# Tuning an antibody against an archaeal MoaD family protein

The target is a MoaD family protein from Archaea.

Target sequence: MGVHVMVKVKVKFFASLRDKYKVREVEVDCDGGLESLMHSLDSKVKGVRRDLFDDEKRTVKDNVLFLLNGVNVKTMKEPIRFKDGDIVSIFPPIAGG

Starting antibody Fv, with heavy (HC) and light (LC) chains each numbered sequentially: VH: EVQLVQSGAEVKKPGSSVKVSCKASGGNFSTSIINWVRQAPGQGLEWMGGILVVFGNTNYAQKFQGRVTITADESTSTAYMELSSLRSEDTAVYFCARMGFEDPDNAFIWGQGTMVTVSS VL: QSVLTQPPSASGTPGLRVTISCSGSSSIIEKNDLNWYQHLPGTAPKLLIHSDDKRPSGVPDRFSGSKSGTSASLAISGLQSEDEADYYCAAVEYSRLGQVFGGGTKLTVL

In silico complex, binder last:
Amino acid sequence: MGVHVMVKVKVKFFASLRDKYKVREVEVDCDGGLESLMHSLDSKVKGVRRDLFDDEKRTVKDNVLFLLNGVNVKTMKEPIRFKDGDIVSIFPPIAGG
Amino acid sequence: EVQLVQSGAEVKKPGSSVKVSCKASGGNFSTSIINWVRQAPGQGLEWMGGILVVFGNTNYAQKFQGRVTITADESTSTAYMELSSLRSEDTAVYFCARMGFEDPDNAFIWGQGTMVTVSS
Amino acid sequence: QSVLTQPPSASGTPGLRVTISCSGSSSIIEKNDLNWYQHLPGTAPKLLIHSDDKRPSGVPDRFSGSKSGTSASLAISGLQSEDEADYYCAAVEYSRLGQVFGGGTKLTVL
């Protein structure tokens, strides 16, 4: 029997995502991986995976700002590994005004 | 620890332009919004505009549209605000302010301010 | 005219409690995170309250914020002479890359 370590991540939505999802933030448990996070997040916020995740590339969509503790995950050299207490901030593409 | 350090005071003539710099240290400059806010003598804080550094998107207050340009240079972690066609009523202290997305202790940090005096 | 309305001045007695109000439209106050800043002329503004009612590290718990409907309030208990300053509410408009400031309140400690 292995030890299953789940980490707790706070996910904050900004700008138009707050209106779309009717929530400013949620807490989710995941195994530390991005797909695990997106699965857990989608179960609490219906449609978020379709809106924000690129299934083909297995990462967030190019036009979405996805920040781990303020760092854009697309500039990271290594695969994302979430830790307990991490804060994810999500910004949609900025459309005109 | 995030800090914002601004360029020094300037004395300008009417009709000229000024460009104020704001150098960030600590935090993630690319994934922040940098605001420019001014305070004229005896007045309150007045928002001028902002930039989302990573994408370069800007938004300006209507009052300054056409006279203000906000830019950022990621290689030097420096934001700039340029105000053209200066008038005496543009005499003010100009602040840069960070709107970050990490923990709140670093999210809303202000520069020390830059005095710009416009006089003949 | 300021989109967020604050009284231009307030006064309080050392040791007692003072409140400073901030009001505006629901599209500004209710829909956005609200910050409070303390500003001493000649210095940078300092964050006192973020996210409507949260204190950052190092801000004494005698400062508190609240928000209900189209109104928000900064309360200062145990008022001290060094609290004499200008106070601004600000709505954080992420979608517009900026903040909407109230007109400011000059607090005098008598």

All structures and effects of sequence changes described here are computed predictions, not measurements.

## The aromatic contacts and the light chain's salt bridges

Problem: HC Phe55 rests on target Leu65, and LC Tyr94 lies against target Phe14 and Phe91. What happens with the swaps HC F55Y and LC Y94V?

Solution: Predicted affinity is lower than for the parent, the best design so far, which here is the starting sequence. The antibody shifts, neither new residue keeps a steady contact, and HC Leu52 leaves target Ile94. Valine may be too short to replace the ring, though the two swaps cannot be separated here.

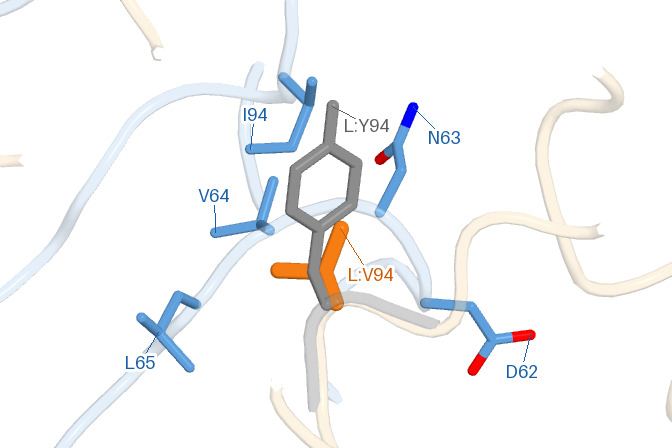
LC Y94V near target Asn63, Leu65 and Ile94, with the parent laid onto the new pose, the old side chain gray, the new one orange and target residues blue. Each close-up shows one of several predicted models, with close polar atoms joined by dashes; the discussion ignores those that don't recur across predictions.

Problem: In CDR-H3, HC Phe101 sits among target Phe14, Leu67 and Phe91, while its backbone hydrogen bonds to target Ser89. What does HC F101V do alone?

Solution: It lowers predicted affinity, and the variant cannot be placed reliably on the target. Valine is also hydrophobic, so this patch of strands probably needs the reach and flat face of a ring.

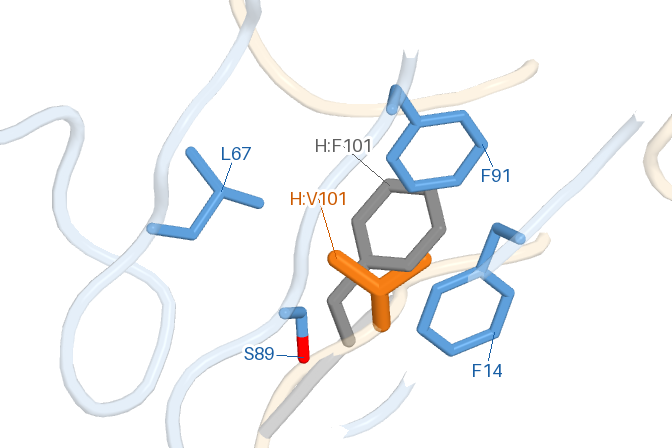
HC F101V beside target Phe14, Leu67, Ser89 and Phe91.

Problem: LC Asp33 forms salt bridges with target Arg18 and Arg24, and LC Asp52 also pairs with that Arg24. How do LC D33Y and LC D52N fare?

Solution: The variant has lower predicted affinity and an uncertain binding position. Tyrosine and asparagine can hydrogen bond, but neither is charged, which likely leaves the target's arginines without good partners.

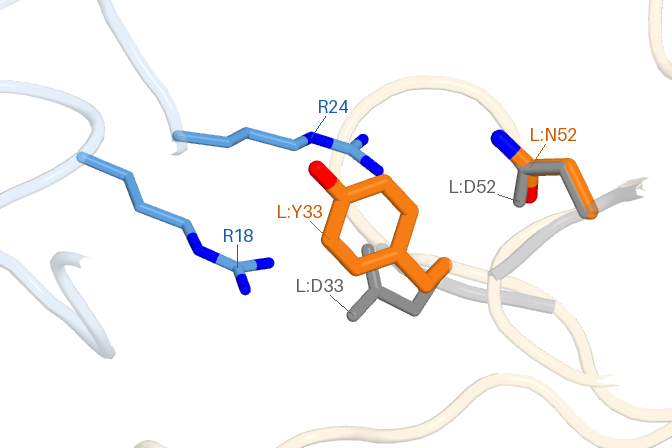
LC D33Y and D52N by target Arg18 and Arg24, with the variant laid onto the parent's pose.

Problem: In CDR-L3, LC Tyr94 meets target Phe14 and Phe91, while LC Leu97 only grazes target Ile94. What follows from LC Y94P with LC L97F?

Solution: Predicted affinity is lower, and no dependable arrangement emerges. Proline removes an aromatic surface and restricts the backbone, while the added phenylalanine may crowd the loop. Either could be responsible.

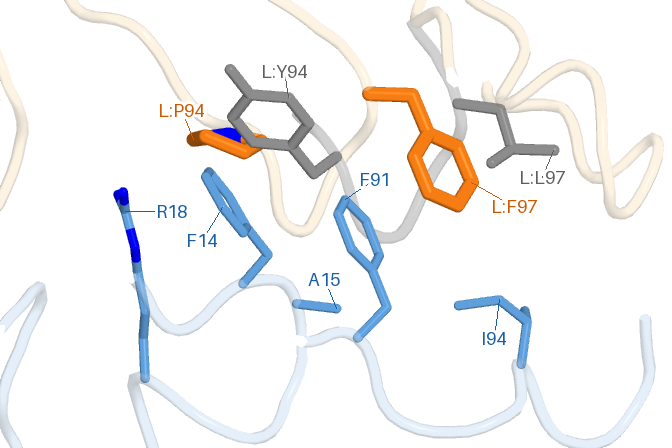
LC Y94P and L97F with target Phe14, Ala15, Arg18, Phe91 and Ile94.

## CDR-H3 and the light chain loops

Problem: HC Glu102 brushes target Asn69 and Gly70, and LC Asp33 pairs with target Arg18 and Arg24. What is the effect of HC E102N plus LC D33I?

Solution: Predicted affinity is much lower, and the complex is too uncertain to read contacts from. Isoleucine cannot form salt bridges with the arginines, a plausible cost, although the HC swap may contribute.

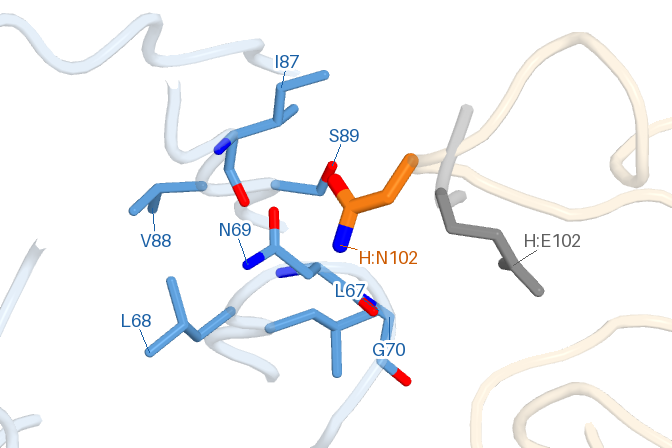
HC E102N near target Asn69, Gly70 and Ser89, with the variant laid onto the parent's pose.

Problem: HC Phe101 and LC Tyr94 both press on target Phe14 and Phe91. What if the variant carries HC F101P and LC Y94K?

Solution: It comes out far lower in predicted affinity, with no clear placement. Losing both rings probably leaves the hydrophobic patch poorly covered. Proline also lacks a backbone NH, and lysine brings charge to a greasy surface.

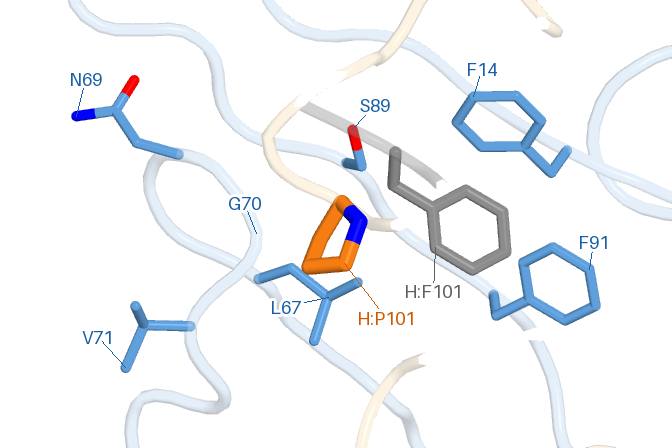
HC F101P near target Phe14, Leu67, Ser89 and Phe91, with the variant laid onto the parent's pose.

Problem: LC Asp52 pairs with target Arg24, and LC Ser95 sits against target Ala15. How does the interface respond to LC D52E and LC S95W?

Solution: The pair gives much lower predicted affinity and no trustworthy structure. Glutamate keeps the charge but holds it farther out, while tryptophan may simply be too bulky for a space that serine occupies.

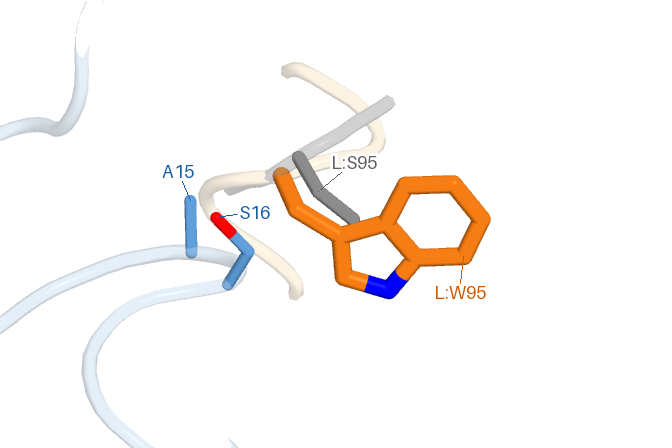
LC S95W beside target Ala15 and Ser16.

Problem: HC Ile33 just reaches target Phe91, and HC Glu102 skims target Asn69 and Gly70. What do HC I33S and HC E102Q change?

Solution: Predicted affinity is far lower, and the antibody's position becomes doubtful. Such faint original contacts do not explain the loss. One possibility is that the isoleucine supports neighbouring binder loops.

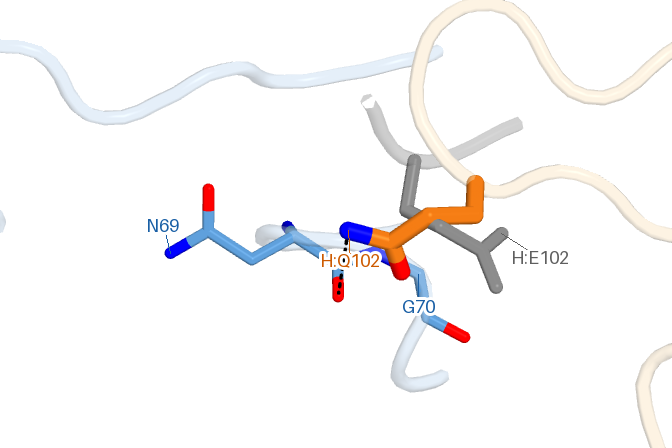
HC E102Q next to target Asn69 and Gly70.

Problem: LC Lys31 lightly touches target Arg24, and LC Tyr94 covers target Phe14 and Phe91. Where do LC K31R and LC Y94F lead?

Solution: They lead to lower predicted affinity. LC Arg31 gains a salt bridge to target Asp19 and a backbone hydrogen bond to target Arg24, LC Phe94 keeps both aromatic partners, and HC Phe55 picks up target Ile94. These contacts do not explain the decline: a busier interface need not be a better one.

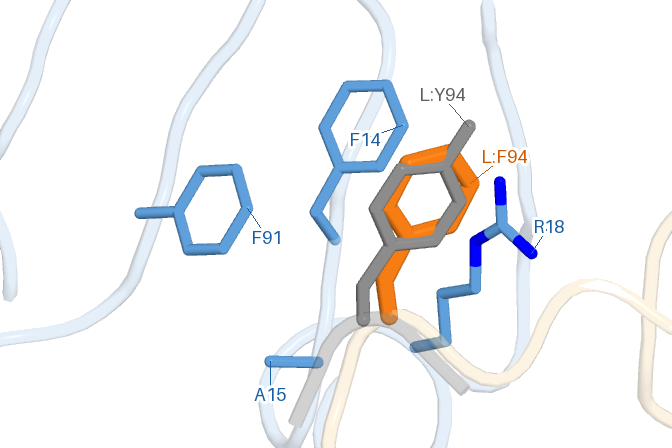
LC Y94F with target Phe14, Ala15, Arg18 and Phe91.

Problem: HC Phe55 leans on target Leu65, and LC Asp52 bridges to target Arg24. What comes of HC F55Y with LC D52S?

Solution: Predicted affinity is lower, with the binding mode unresolved, so the starting design is still the parent. Removing a negative charge beside the arginine is a likely cause, though this variant does not isolate it.

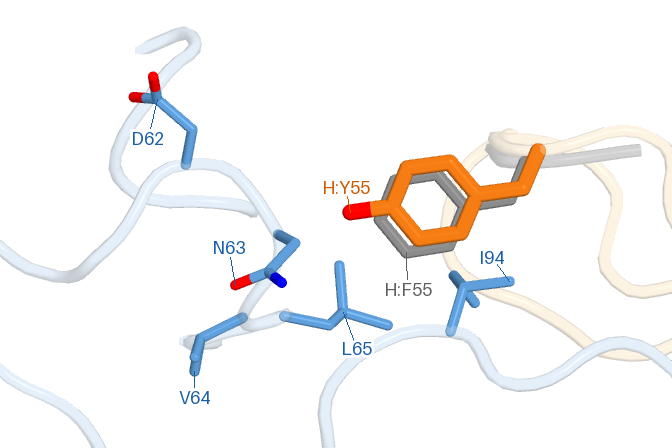
HC F55Y near target Asn63, Leu65 and Ile94.

Problem: HC Glu102 hardly meets target Asn69 and Gly70, while LC Tyr94 rests on target Phe14 and Phe91. What about HC E102S and LC Y94W?

Solution: Predicted affinity is higher, and this variant becomes the parent. HC Ser102 hydrogen bonds to target Ser89 and the backbone of target Gly70. LC Trp94 keeps both aromatic partners and adds target Ala15. Elsewhere, HC Phe101 gains target Leu65 and LC Lys31 pairs with target Asp19, while HC Leu52 loses target Ile94. A short hydroxyl side chain probably fits the polar niche, and a broader ring covers more of the patch, but neither swap can be credited alone.

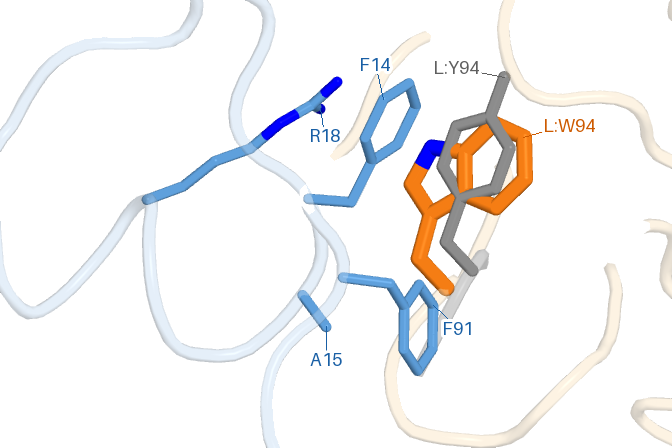
LC Y94W with target Phe14, Ala15, Arg18 and Phe91.

## CDR-H1 and the target's Gly70 loop

Problem: HC Thr31 touches target Leu67 and Asn72 and hydrogen bonds to the backbone of target Gly70. LC Trp94 spans target Phe14, Ala15 and Phe91. How do HC T31L and LC W94F compare?

Solution: Their predicted affinity is much lower than the new parent's, with no reliable fit. Leucine lacks threonine's hydrogen-bonding hydroxyl, and phenylalanine offers less surface than tryptophan. Both losses may matter.

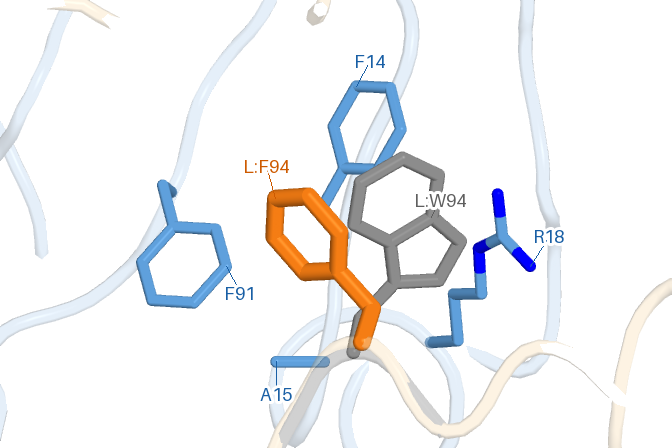
LC W94F near target Phe14, Ala15 and Phe91, with the variant laid onto the parent's pose.

Problem: HC Thr31 and HC Ser102 both hydrogen bond to the backbone of target Gly70, and the serine also bonds to target Ser89. What happens with HC T31V and HC S102D?

Solution: Far lower predicted affinity results, and the contacts cannot be assigned. Valine mimics threonine's shape without its hydroxyl, and aspartate's side chain normally cannot donate a hydrogen bond. This suggests that the target loop prefers small, neutral donors.

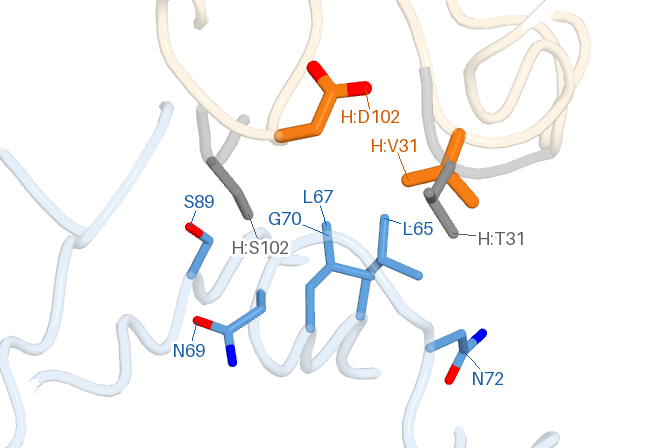
HC T31V and S102D around target Leu67, Gly70, Asn72 and Ser89.

## CDR-H2, CDR-L3 and the rim

Problem: In the current parent, HC Phe55 makes only glancing contact with target Asn63 and Leu65. What does HC F55Y do by itself?

Solution: The swap gives higher predicted affinity and is carried forward. HC Tyr55 settles on target Ile94, LC Asn32 gains a backbone hydrogen bond to target Arg24, and HC Phe101 loses target Leu65. A ring with a polar tip may suit this edge. The earlier losses with this swap could reflect its partner swaps or the different parent.

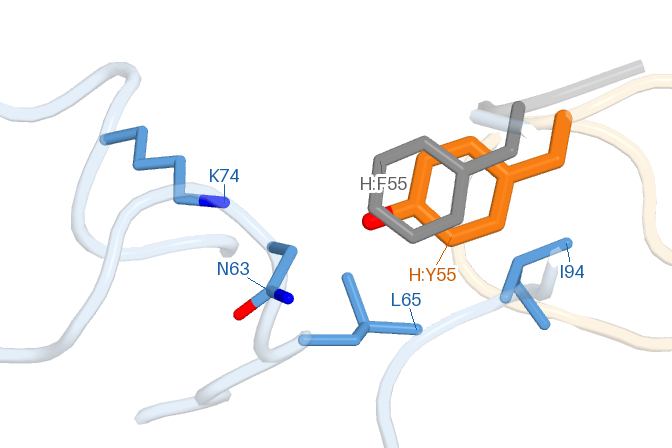
HC F55Y with target Asn63, Leu65, Lys74 and Ile94.

Problem: HC Val54 contacts target Leu65, and LC Ser95 contacts target Ala15. How does a variant with HC V54I and LC S95D perform?

Solution: Its predicted affinity is higher, making it the parent. Both positions keep their partners, while the LC Lys31 bridge to target Asp19 and the LC Asn32 bond to target Arg24 disappear. The contacts leave the gain unexplained. Isoleucine might fill space better, or aspartate might complement the arginines on this side of the target.

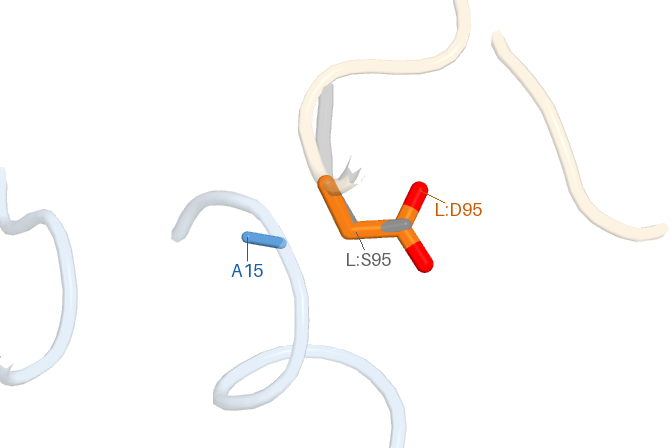
LC S95D beside target Ala15.

Problem: LC Trp94 now lies against target Phe14 and Ala15. What is the effect of LC W94V alone?

Solution: Predicted affinity is much lower, and the variant has no well-defined position. This single swap shows that the position matters in its own right, probably because valine cannot span the surface that tryptophan covers.

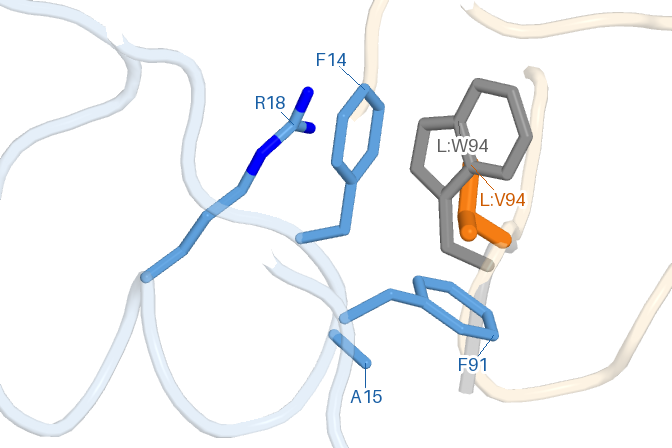
LC W94V with target Phe14, Ala15, Arg18 and Phe91.

Problem: HC Asn28 grazes target Gly70 and Val71, and the backbone of LC Lys31 hydrogen bonds to target Arg24. What do HC N28K and LC K31L bring?

Solution: They bring far lower predicted affinity, so the parent stays. HC Lys28 gains a hydrogen bond to the backbone of target Asn69, but LC Leu31 scarcely reaches target Arg24. Since leucine has the same backbone groups as lysine, the lost bond may reflect a shifted loop, though either swap could drive the decline.

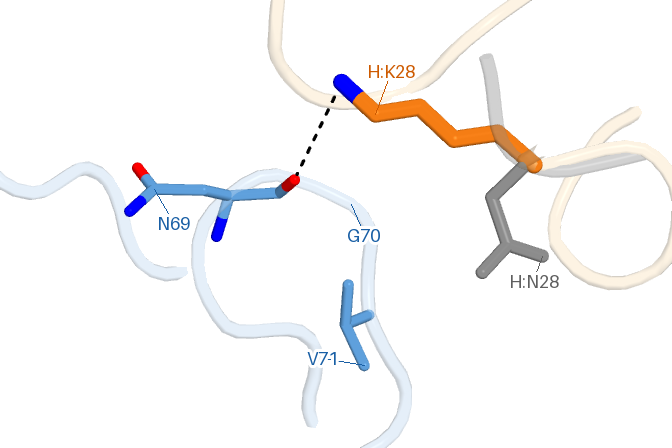
HC N28K near target Asn69, Gly70 and Val71.

## What this target wants

The best design carries HC V54I, F55Y and E102S with LC Y94W and S95D. Its predicted affinity is much higher than the starting design's, and its interface is modelled with confidence.

Final sequence: VH: EVQLVQSGAEVKKPGSSVKVSCKASGGNFSTSIINWVRQAPGQGLEWMGGILVIYGNTNYAQKFQGRVTITADESTSTAYMELSSLRSEDTAVYFCARMGFSDPDNAFIWGQGTMVTVSS VL: QSVLTQPPSASGTPGLRVTISCSGSSSIIEKNDLNWYQHLPGTAPKLLIHSDDKRPSGVPDRFSGSKSGTSASLAISGLQSEDEADYYCAAVEWDRLGQVFGGGTKLTVL

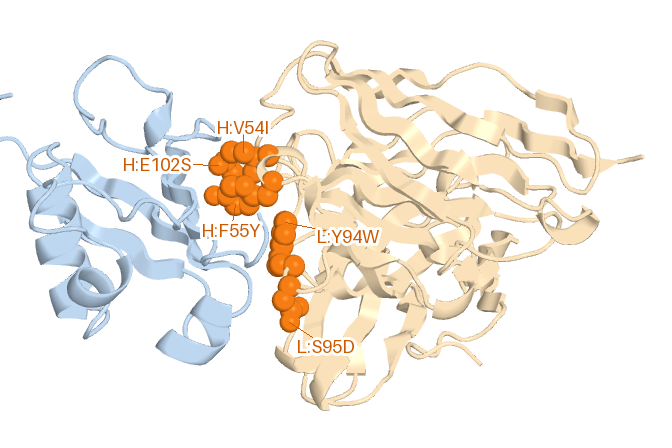
The whole final complex, with the target pale blue, the binder pale orange and side chains that differ from the start as orange spheres.

The predictions favor large aromatic residues over the target's Phe14, Leu67 and Phe91 patch. Phenylalanine at HC 101 and tryptophan at LC 94 have the most direct support, since replacing either alone with valine lowers predicted affinity. Nearby, tyrosine is favored at HC 55 against target Ile94, and a branched hydrophobic residue at HC 54 suits target Leu65.

Evidence for the polar contacts comes from paired swaps and is less certain. It favors small hydroxyl side chains at HC 31 and HC 102 for the target's Gly70 loop, and aspartates at LC 33 and LC 52 for the target's Arg18 and Arg24 pair.

The predictions argue against shrinking the central rings, removing those hydroxyls or negative charges, or putting a bulky residue at LC 95, where serine and aspartate both fit.